Biochemist: What are we starting from, and how does it sit?

The target, a SprT-like domain-containing protein: MFEINGVRWDIVFVPPNSQNLRRSDGSITFGVTDWNDKCVYLSRAIHGAFLERVLCHELTHCVCFAWNISIPIETEEWLCNFMADHGKEVIYILDDLLRGMVRRIA

The starting design, an 80-residue minibinder: MSEKERKTPEGKARRKLARKKEMELAVEFMLSPVILQETEKELKAEGKSPEEIEAELNKMKKDLAERMVKGPAEIKKLYQ

Structure prediction before any mutation:
């Protein structure tokens, strides 16, 4: 469980063939962010670094939902994949920027 | 961009620039929740109505969304 901008989310691990992991085109995925359920569904079959990538991808969707930021789905998927690949670096850069701004202002 | 072009100094520079722009765009997007939150606090402190605050935040989100459309399109041109 976690909260972003007042929106509470649950992380739910489900069987790999769960309907919660099925997209509208019938394809099966490893993670799904569901606004209606306020859940991030994750396949029980994924672990380690791959789990981290899938979770980072889905958490990026949560940010878009929680802040009601409407960008085209192709761009949002690009961003989610970028965060899955580089999210830790993005957060380190963000943290340094925010920390530096506070120190310079204070 | 061909494999040969990719290995030239000019091709290497374009790819490095594209990667830098991708990182900058992602950082800008992920910084936006902090900026939106701080802006909301400031507008409340100024006594703005809920409607005025929502309008300003929506304008900021719309401006961000436009950059998130234009940015990736421009980056793709660096790879072509």
């Amino acid at each position: 469980m976690f909260e972003i901008n007042g929106v509470r989310w649950d992380i739910v691990f489900v069987p790999p063939n769960s309907q919660n992991l099925r997209r509208s085109d019938g394809s099966i995925t490893f993670g799904v962010t569901d606004w209606n359920d306020k859940c991030v569904y994750l396949s029980r079959a994924i672990h380690g670094a791959f789990l981290e990538r899938v979770l980072c991808h889905e958490l990026t969707h949560c940010v878009c939902f929680a802040w009601n930021i409407s960008i085209p789905i192709e761009t949002e998927e690009w961003l989610c994949n970028f965060m899955a690949d580089h999210g830790k670096e993005v957060i380190y850069i963000l943290d340094d920027l925010l920390r530096g701004m506070v120190r310079r202002i204070a | 961009m061909s494999e040969k072009e990719r290995k030239t100094p000019e091709g290497k520079a374009r790819r490095k620039l594209a990667r830098k722009k991708e990182m900058e765009l992602a950082v800008e997007f992920m910084l936006s929740p902090v900026i939106l939150q701080e802006t909301e606090k400031e507008l409340k402190a100024e006594g703005k109505s809920p409607e005025e605050i929502e309008a300003e935040l929506n304008k900021m989100k719309k401006d961000l969304a436009e950059r998130m459309v234009k940015g990736p399109a421009e980056i793709k041109k660096l790879y072509q």

Structural biologist: The binder's second helix lies across a largely hydrophobic, helical target surface that includes Trp67, Trp78, Phe82 and Val90. Its third helix meets the target's loop around Ile69 and Pro72. All structures and binding changes here are computed, not measured. Each trial edits the incumbent, the best design so far, and is compared with it.

Biochemist: Does changing the binder's leucine 25 to glycine weaken the interaction?

Structural biologist: Yes, the predicted interaction is far weaker. Leu25, on the second helix, rests against the target's Trp78, and the variant has no reliable placement. Glycine probably costs both that contact and some helix stability.

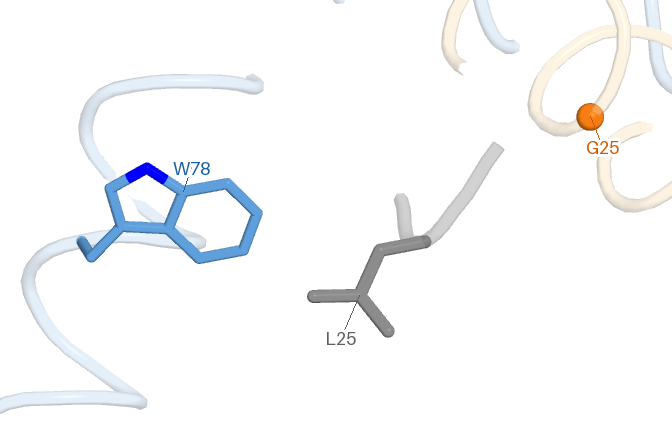
Leucine 25 to glycine, overlaid on the earlier pose beside Trp78, with the old side chain gray, the new orange and target residues blue. These views use one predicted model apiece and draw its polar contacts as dashes; only those that persist from model to model count as bonds in the text.

Biochemist: Is proline 33 to leucine a gain or a loss?

Structural biologist: A large predicted gain, making this the incumbent. Both residues touch the target's Trp67, but leucine restores a backbone amide and may steady the second helix. Elsewhere, the binder's Met68 gains a backbone hydrogen bond to the target's Thr75, while its Met30 leaves the target's Val90.

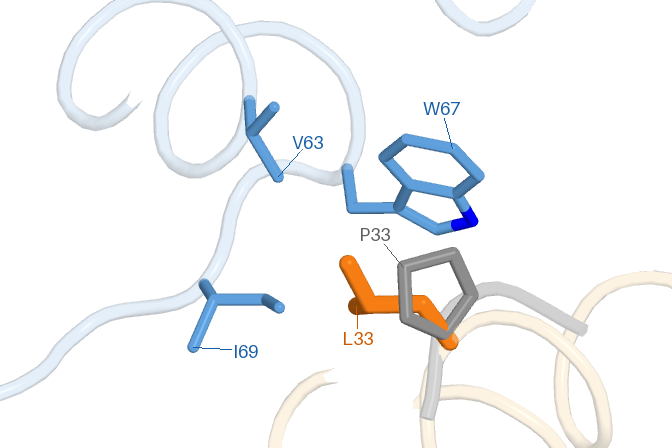
Proline 33 to leucine, with target Val63, Trp67 and Ile69.

Biochemist: With methionine 23 to alanine, does the binder hold on any differently?

Structural biologist: Yes, it is predicted to lose much of its hold. Met23 reaches from the second helix across the target's Phe82, His86, Glu89, Val90 and Ile93. Alanine keeps only Phe82, presumably leaving that patch poorly covered.

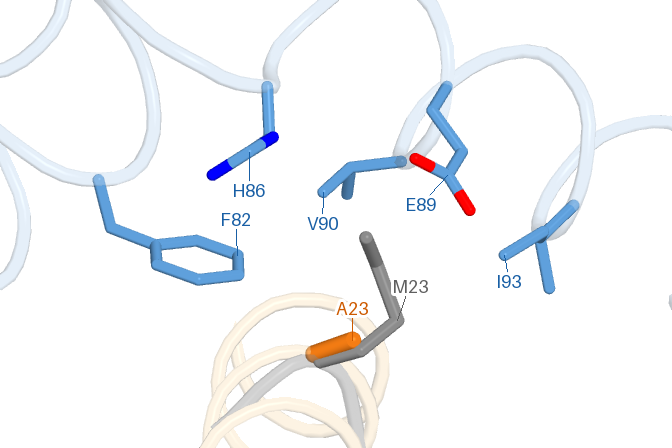
Methionine 23 to alanine, with target Phe82, His86, Glu89, Val90 and Ile93.

Biochemist: What should alanine 26 to asparagine do to target engagement?

Structural biologist: Probably weaken it. Either residue meets the target's Phe82 and Val90, and the binder's Met68 even gains contact with the target's Leu79. I infer that a larger, polar amide fits badly between those nonpolar neighbors.

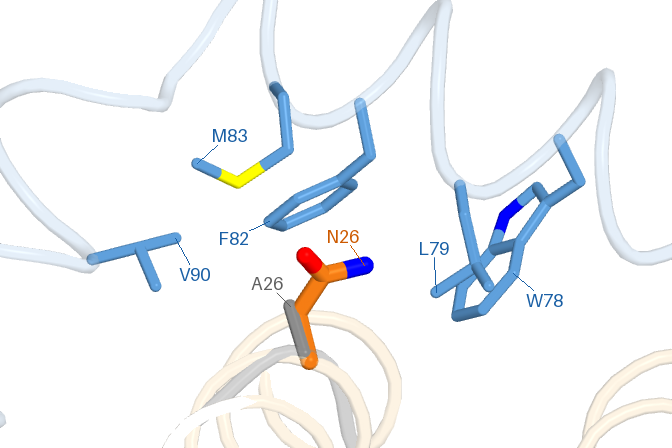
Alanine 26 to asparagine, with nearby target residues including Phe82 and Val90.

Biochemist: Does leucine 25 to asparagine, with alanine 26 to glycine, improve binding?

Structural biologist: No, predicted binding is far worse, with no dependable pose. The original pair covers the target's Trp78, Phe82 and Val90. Both replacements offer less hydrophobic surface and favor helices less, so either could be responsible.

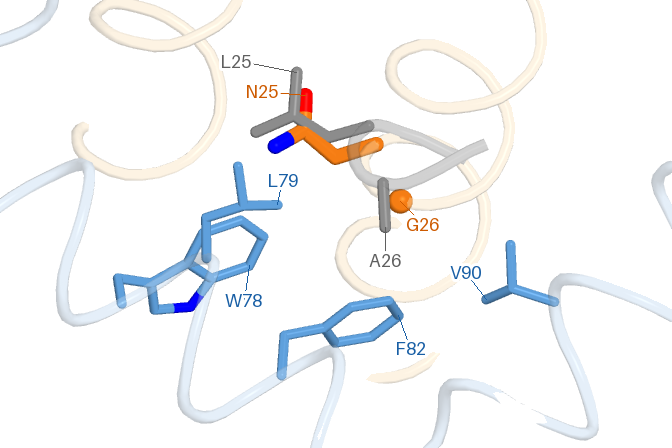
Leucine 25 to asparagine and alanine 26 to glycine, with target Trp78, Leu79, Phe82 and Val90.

Biochemist: Does arginine 19 to glutamate impair binding?

Structural biologist: No, predicted binding is left intact, and the incumbent stays. Neither residue at this second-helix position touches the target consistently, which may be why reversing the charge matters little. The binder's Leu33 adds a contact with the target's Ile69, without evident benefit.

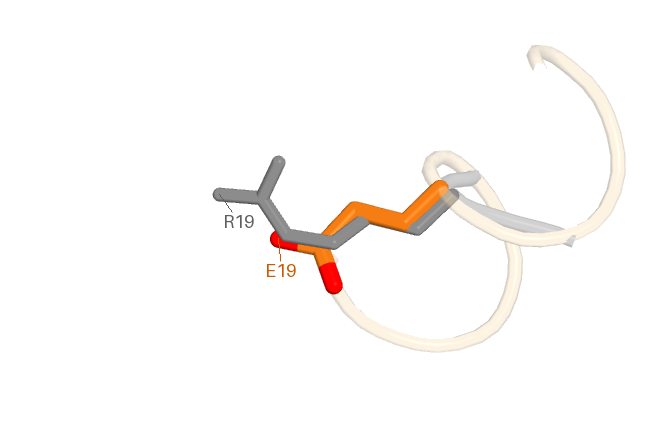
Arginine 19 to glutamate, with no target residue near enough to draw.

Biochemist: Does glutamate 22 to serine weaken the interaction?

Structural biologist: Yes, it is predicted to. Glu22 hydrogen-bonds to the target's Trp78 and lies against both that ring and Phe82. Serine, apparently too short, keeps only Phe82. The bond from the binder's Met68 to the target's Thr75 also disappears.

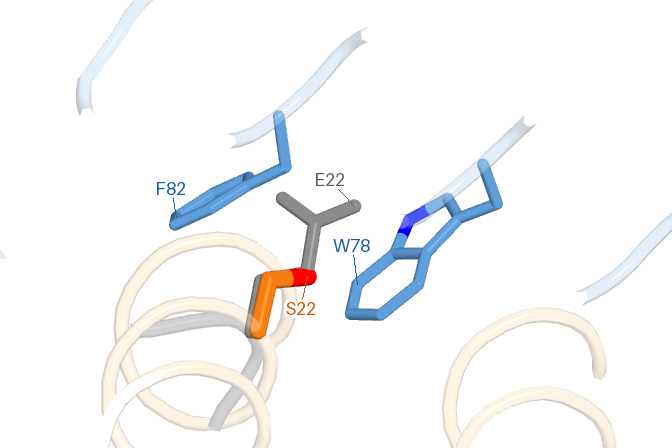
Glutamate 22 to serine, with target Trp78 and Phe82.

Biochemist: Leucine 64 to methionine: gain or loss?

Structural biologist: Seemingly a wash in the prediction, so it isn't kept. Leu64, on the third helix, only grazes the target's Ile69. Methionine makes fuller contact, but that appears to add little.

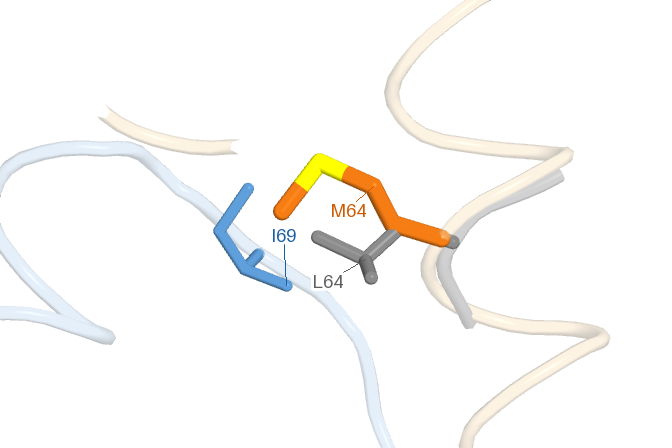
Leucine 64 to methionine, with target Ile69.

Biochemist: If we pair leucine 33 to proline with leucine 64 to methionine, does the hold change?

Structural biologist: Yes, the modelled hold is far weaker. No trustworthy pose emerges to compare with Leu33's contact on the target's Trp67. Since Met64 alone is neutral, the likely cause is proline returning to disturb the helix.

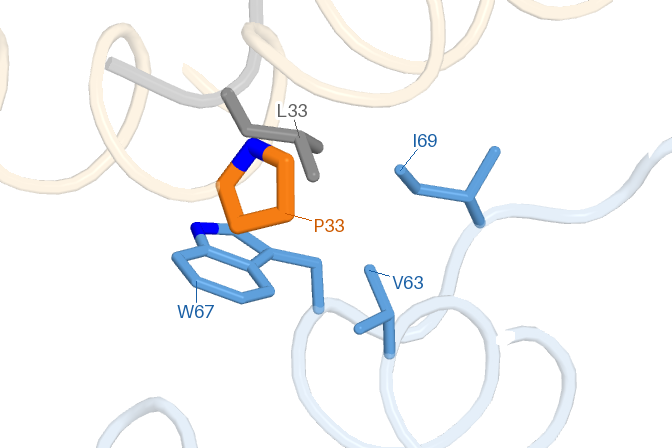
Leucine 33 to proline, overlaid on the earlier pose, with target Val63, Trp67 and Ile69.

Biochemist: What do you predict for methionine 23 to aspartate?

Structural biologist: Probably far weaker engagement, and the binder's position becomes uncertain. Aspartate would put a short, charged side chain where methionine covers the target's Phe82, Val90 and Ile93, and the target's Glu89 might repel it.

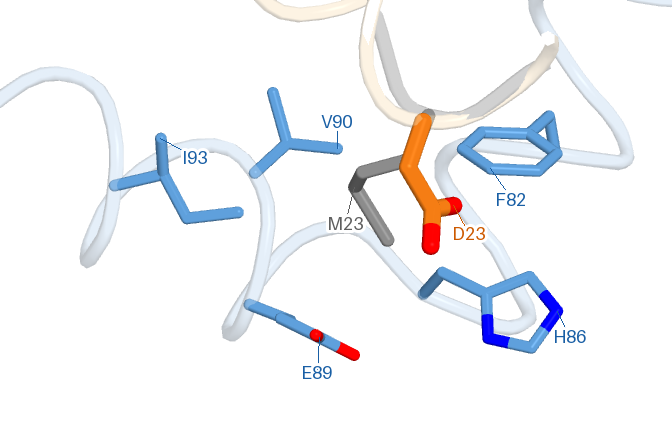
Methionine 23 to aspartate, overlaid on the earlier pose, with target Phe82, His86, Glu89, Val90 and Ile93.

Biochemist: Does phenylalanine 29 to valine improve binding?

Structural biologist: No, computed binding is much worse. Phe29 extends from the second helix to the target's Ile69 and Leu79, whereas the variant finds no convincing arrangement. Valine is hydrophobic too, but probably too small to span them, and its branching suits a helix less.

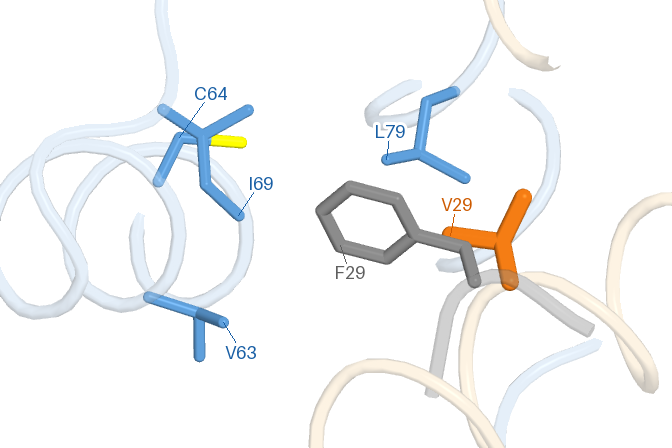
Phenylalanine 29 to valine, with target Val63, Cys64, Ile69 and Leu79.

Biochemist: Does methionine 23 to glutamate impair binding?

Structural biologist: Yes, severely, in the prediction. Glutamate still reaches the target's Phe82 and Ile93, but loses His86 and Val90 and brings negative charge close to Glu89. A new contact from the binder's Arg19 to the target's Phe82 doesn't compensate. Taken with alanine and aspartate, this suggests position 23 needs both length and nonpolar character.

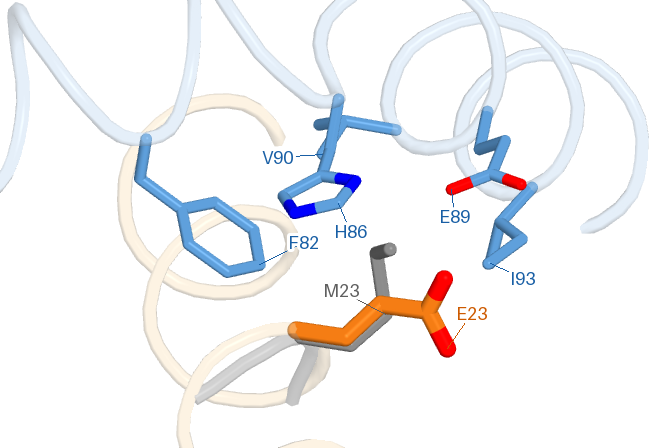
Methionine 23 to glutamate, with target Phe82, His86, Glu89, Val90 and Ile93.

Biochemist: Does phenylalanine 29 to leucine, with leucine 33 to alanine, weaken the interaction?

Structural biologist: Yes, the predicted loss is large, and the pose is unresolved. Both edits shrink side chains, one facing the target's Ile69 and Leu79, the other its Trp67. Lost hydrophobic bulk is plausible, but I can't divide the blame.

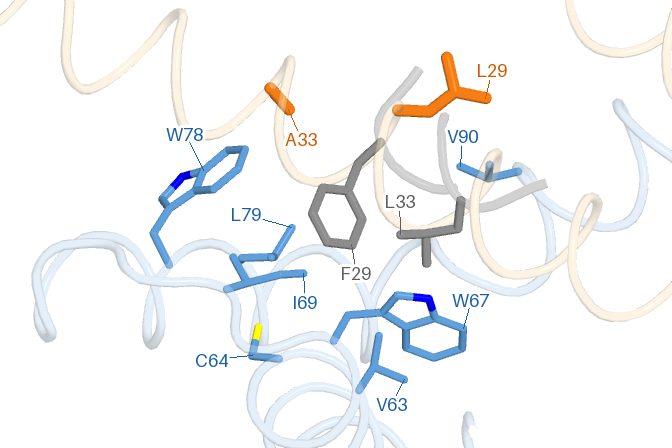
Phenylalanine 29 to leucine and leucine 33 to alanine, with target residues including Trp67, Ile69 and Leu79.

Biochemist: Is leucine 25 to phenylalanine, with lysine 61 to histidine, a gain or a loss?

Structural biologist: A heavy predicted loss, without a credible pose. Lys61, on the third helix, hydrogen-bonds to the backbone of the target's Trp67, which histidine may not reach. Phenylalanine might also crowd the target's Trp78, where leucine fits. Neither effect is isolated.

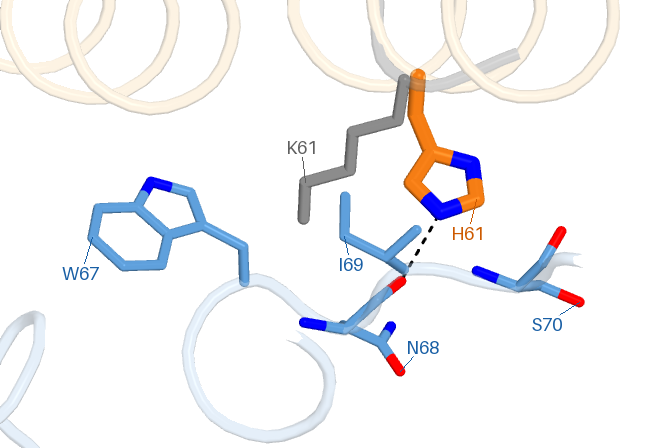
Lysine 61 to histidine, with target Trp67, Asn68, Ile69 and Ser70.

Biochemist: With arginine 19 to glutamate and proline 72 to phenylalanine, does the binder hold differently?

Structural biologist: Yes, it is predicted to hold better, and both edits enter the incumbent. The binder's Pro72, on the third helix, only brushes the target's Thr75, while phenylalanine lies against Glu74, Thr75 and Trp78. Glu19 still lacks steady contact and is neutral alone, so the ring probably deserves the credit. The binder's Phe29 also gains the target's Val63, and its Leu33 and Lys61 gain Ile69, though its Met68 loses Thr75.

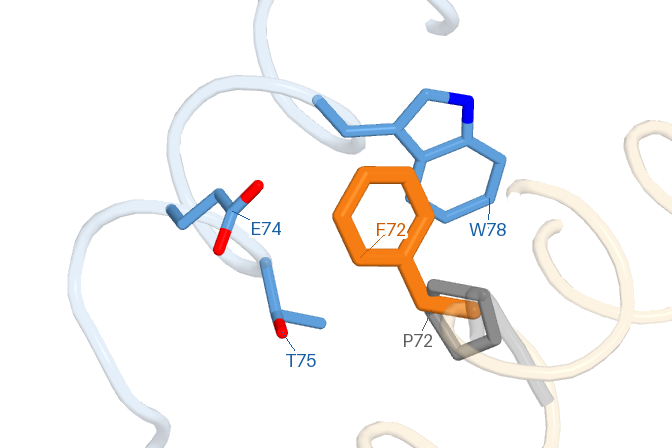
Proline 72 to phenylalanine, with target Glu74, Thr75 and Trp78.

Biochemist: What do you expect from leucine 25 to methionine with phenylalanine 72 to glutamate?

Structural biologist: Probably weaker engagement. Met25 retains the target's Trp78. Glu72 touches and hydrogen-bonds to the target's Thr75 but gives up Glu74 and Trp78, and the binder's Leu33 and Lys61 slip off the target's Ile69. Losing the ring could explain it, though methionine may contribute.

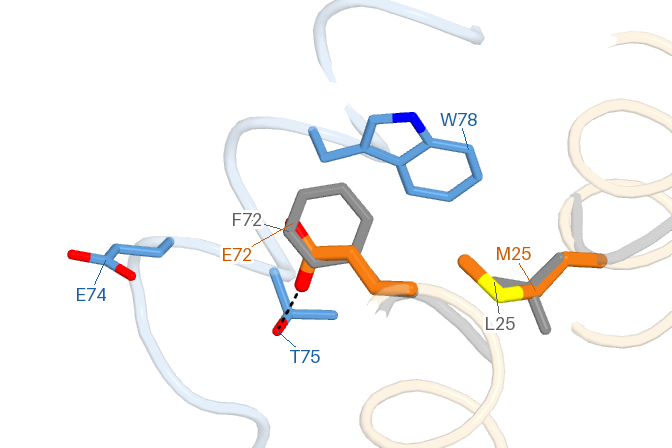
Leucine 25 to methionine and phenylalanine 72 to glutamate, with target Glu74, Thr75 and Trp78.

Biochemist: Does leucine 25 to glutamine, with valine 27 to methionine, improve binding?

Structural biologist: No, predicted binding is worse. Gln25 still meets the target's Trp78, with a more polar surface. Val27 touches the target's Val90 and Ile93, while methionine keeps only Ile93. Other contacts shift both ways, and either edit could account for the decline.

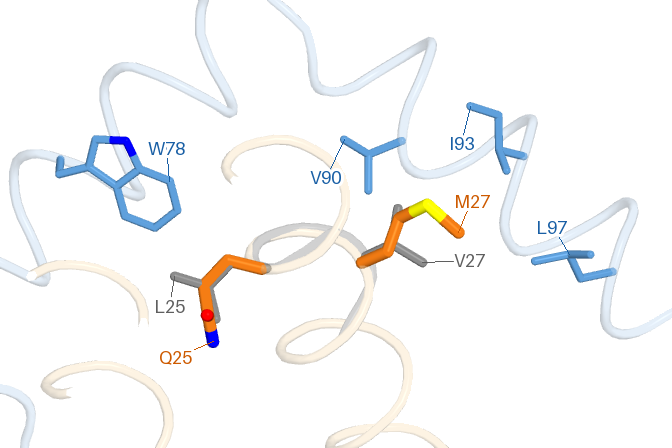
Leucine 25 to glutamine and valine 27 to methionine, with target Trp78, Val90, Ile93 and Leu97.

Biochemist: Does lysine 61 to isoleucine impair binding?

Structural biologist: Yes, predicted binding is greatly impaired. Isoleucine preserves the contact with the target's Ile69, but its side chain cannot hydrogen-bond to the Trp67 backbone. The binder's Leu33 also loses the target's Ile69. I infer that lysine's polar tip helps fasten the third helix.

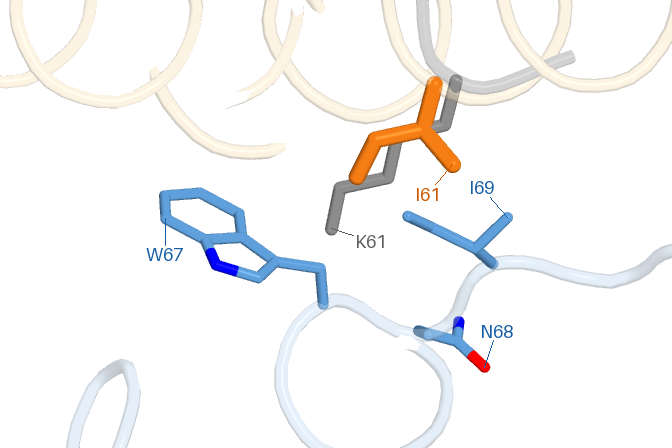
Lysine 61 to isoleucine, with target Trp67, Asn68 and Ile69.

Biochemist: Does glutamate 22 to glutamine, with leucine 25 to lysine, weaken the interaction?

Structural biologist: Yes, the modelled interaction weakens. Gln22 stays against the target's Trp78 and Phe82 but loses the hydrogen bond, and Lys25 has no lasting contact. Amid other shifts, the binder's Phe72 leaves the target's Glu74. Both edits loosen the grip on Trp78, so either may matter.

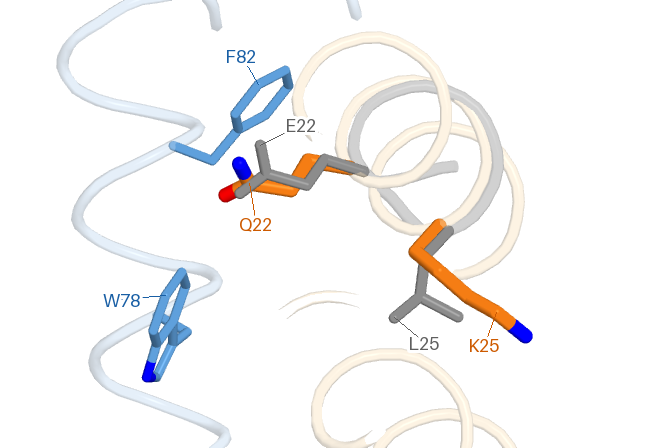
Glutamate 22 to glutamine and leucine 25 to lysine, with target Trp78 and Phe82.

Biochemist: Which design comes out best?

Structural biologist: The one carrying proline 33 to leucine, arginine 19 to glutamate and proline 72 to phenylalanine. It is predicted to bind far better than the start, with a confidently modelled interface that includes a salt bridge from the binder's Lys76 to the target's Glu74.

Its sequence: MSEKERKTPEGKARRKLAEKKEMELAVEFMLSLVILQETEKELKAEGKSPEEIEAELNKMKKDLAERMVKGFAEIKKLYQ

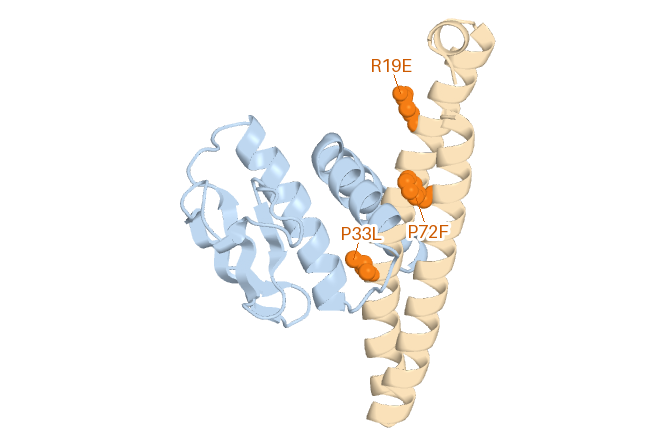
The whole final complex, with the target pale blue, the binder pale orange and side chains that differ from the start as orange spheres.

Biochemist: So what does this target want from a binder?

Structural biologist: The predictions favor an unbroken helix with well-fitted hydrophobic side chains. That means long, nonpolar Met23 over the target's Phe82, Val90 and Ile93, small Ala26 beside Phe82, and bulky Phe29 against Ile69 and Leu79. The binder's Leu33 suits the target's Trp67, and its Leu25 and Phe72 suit Trp78. The predictions also favor hydrogen bonds from the binder's Glu22 to the target's Trp78, and from its Lys61 to the Trp67 backbone.

Binder positions 19 and 64 tolerate the edits tried. The predictions argue against proline at 33, glycine at 25, alanine or an acid at 23, a polar amide at 26, shrinking 22 or 29, and trading the lysine at 61 for a purely hydrophobic side chain.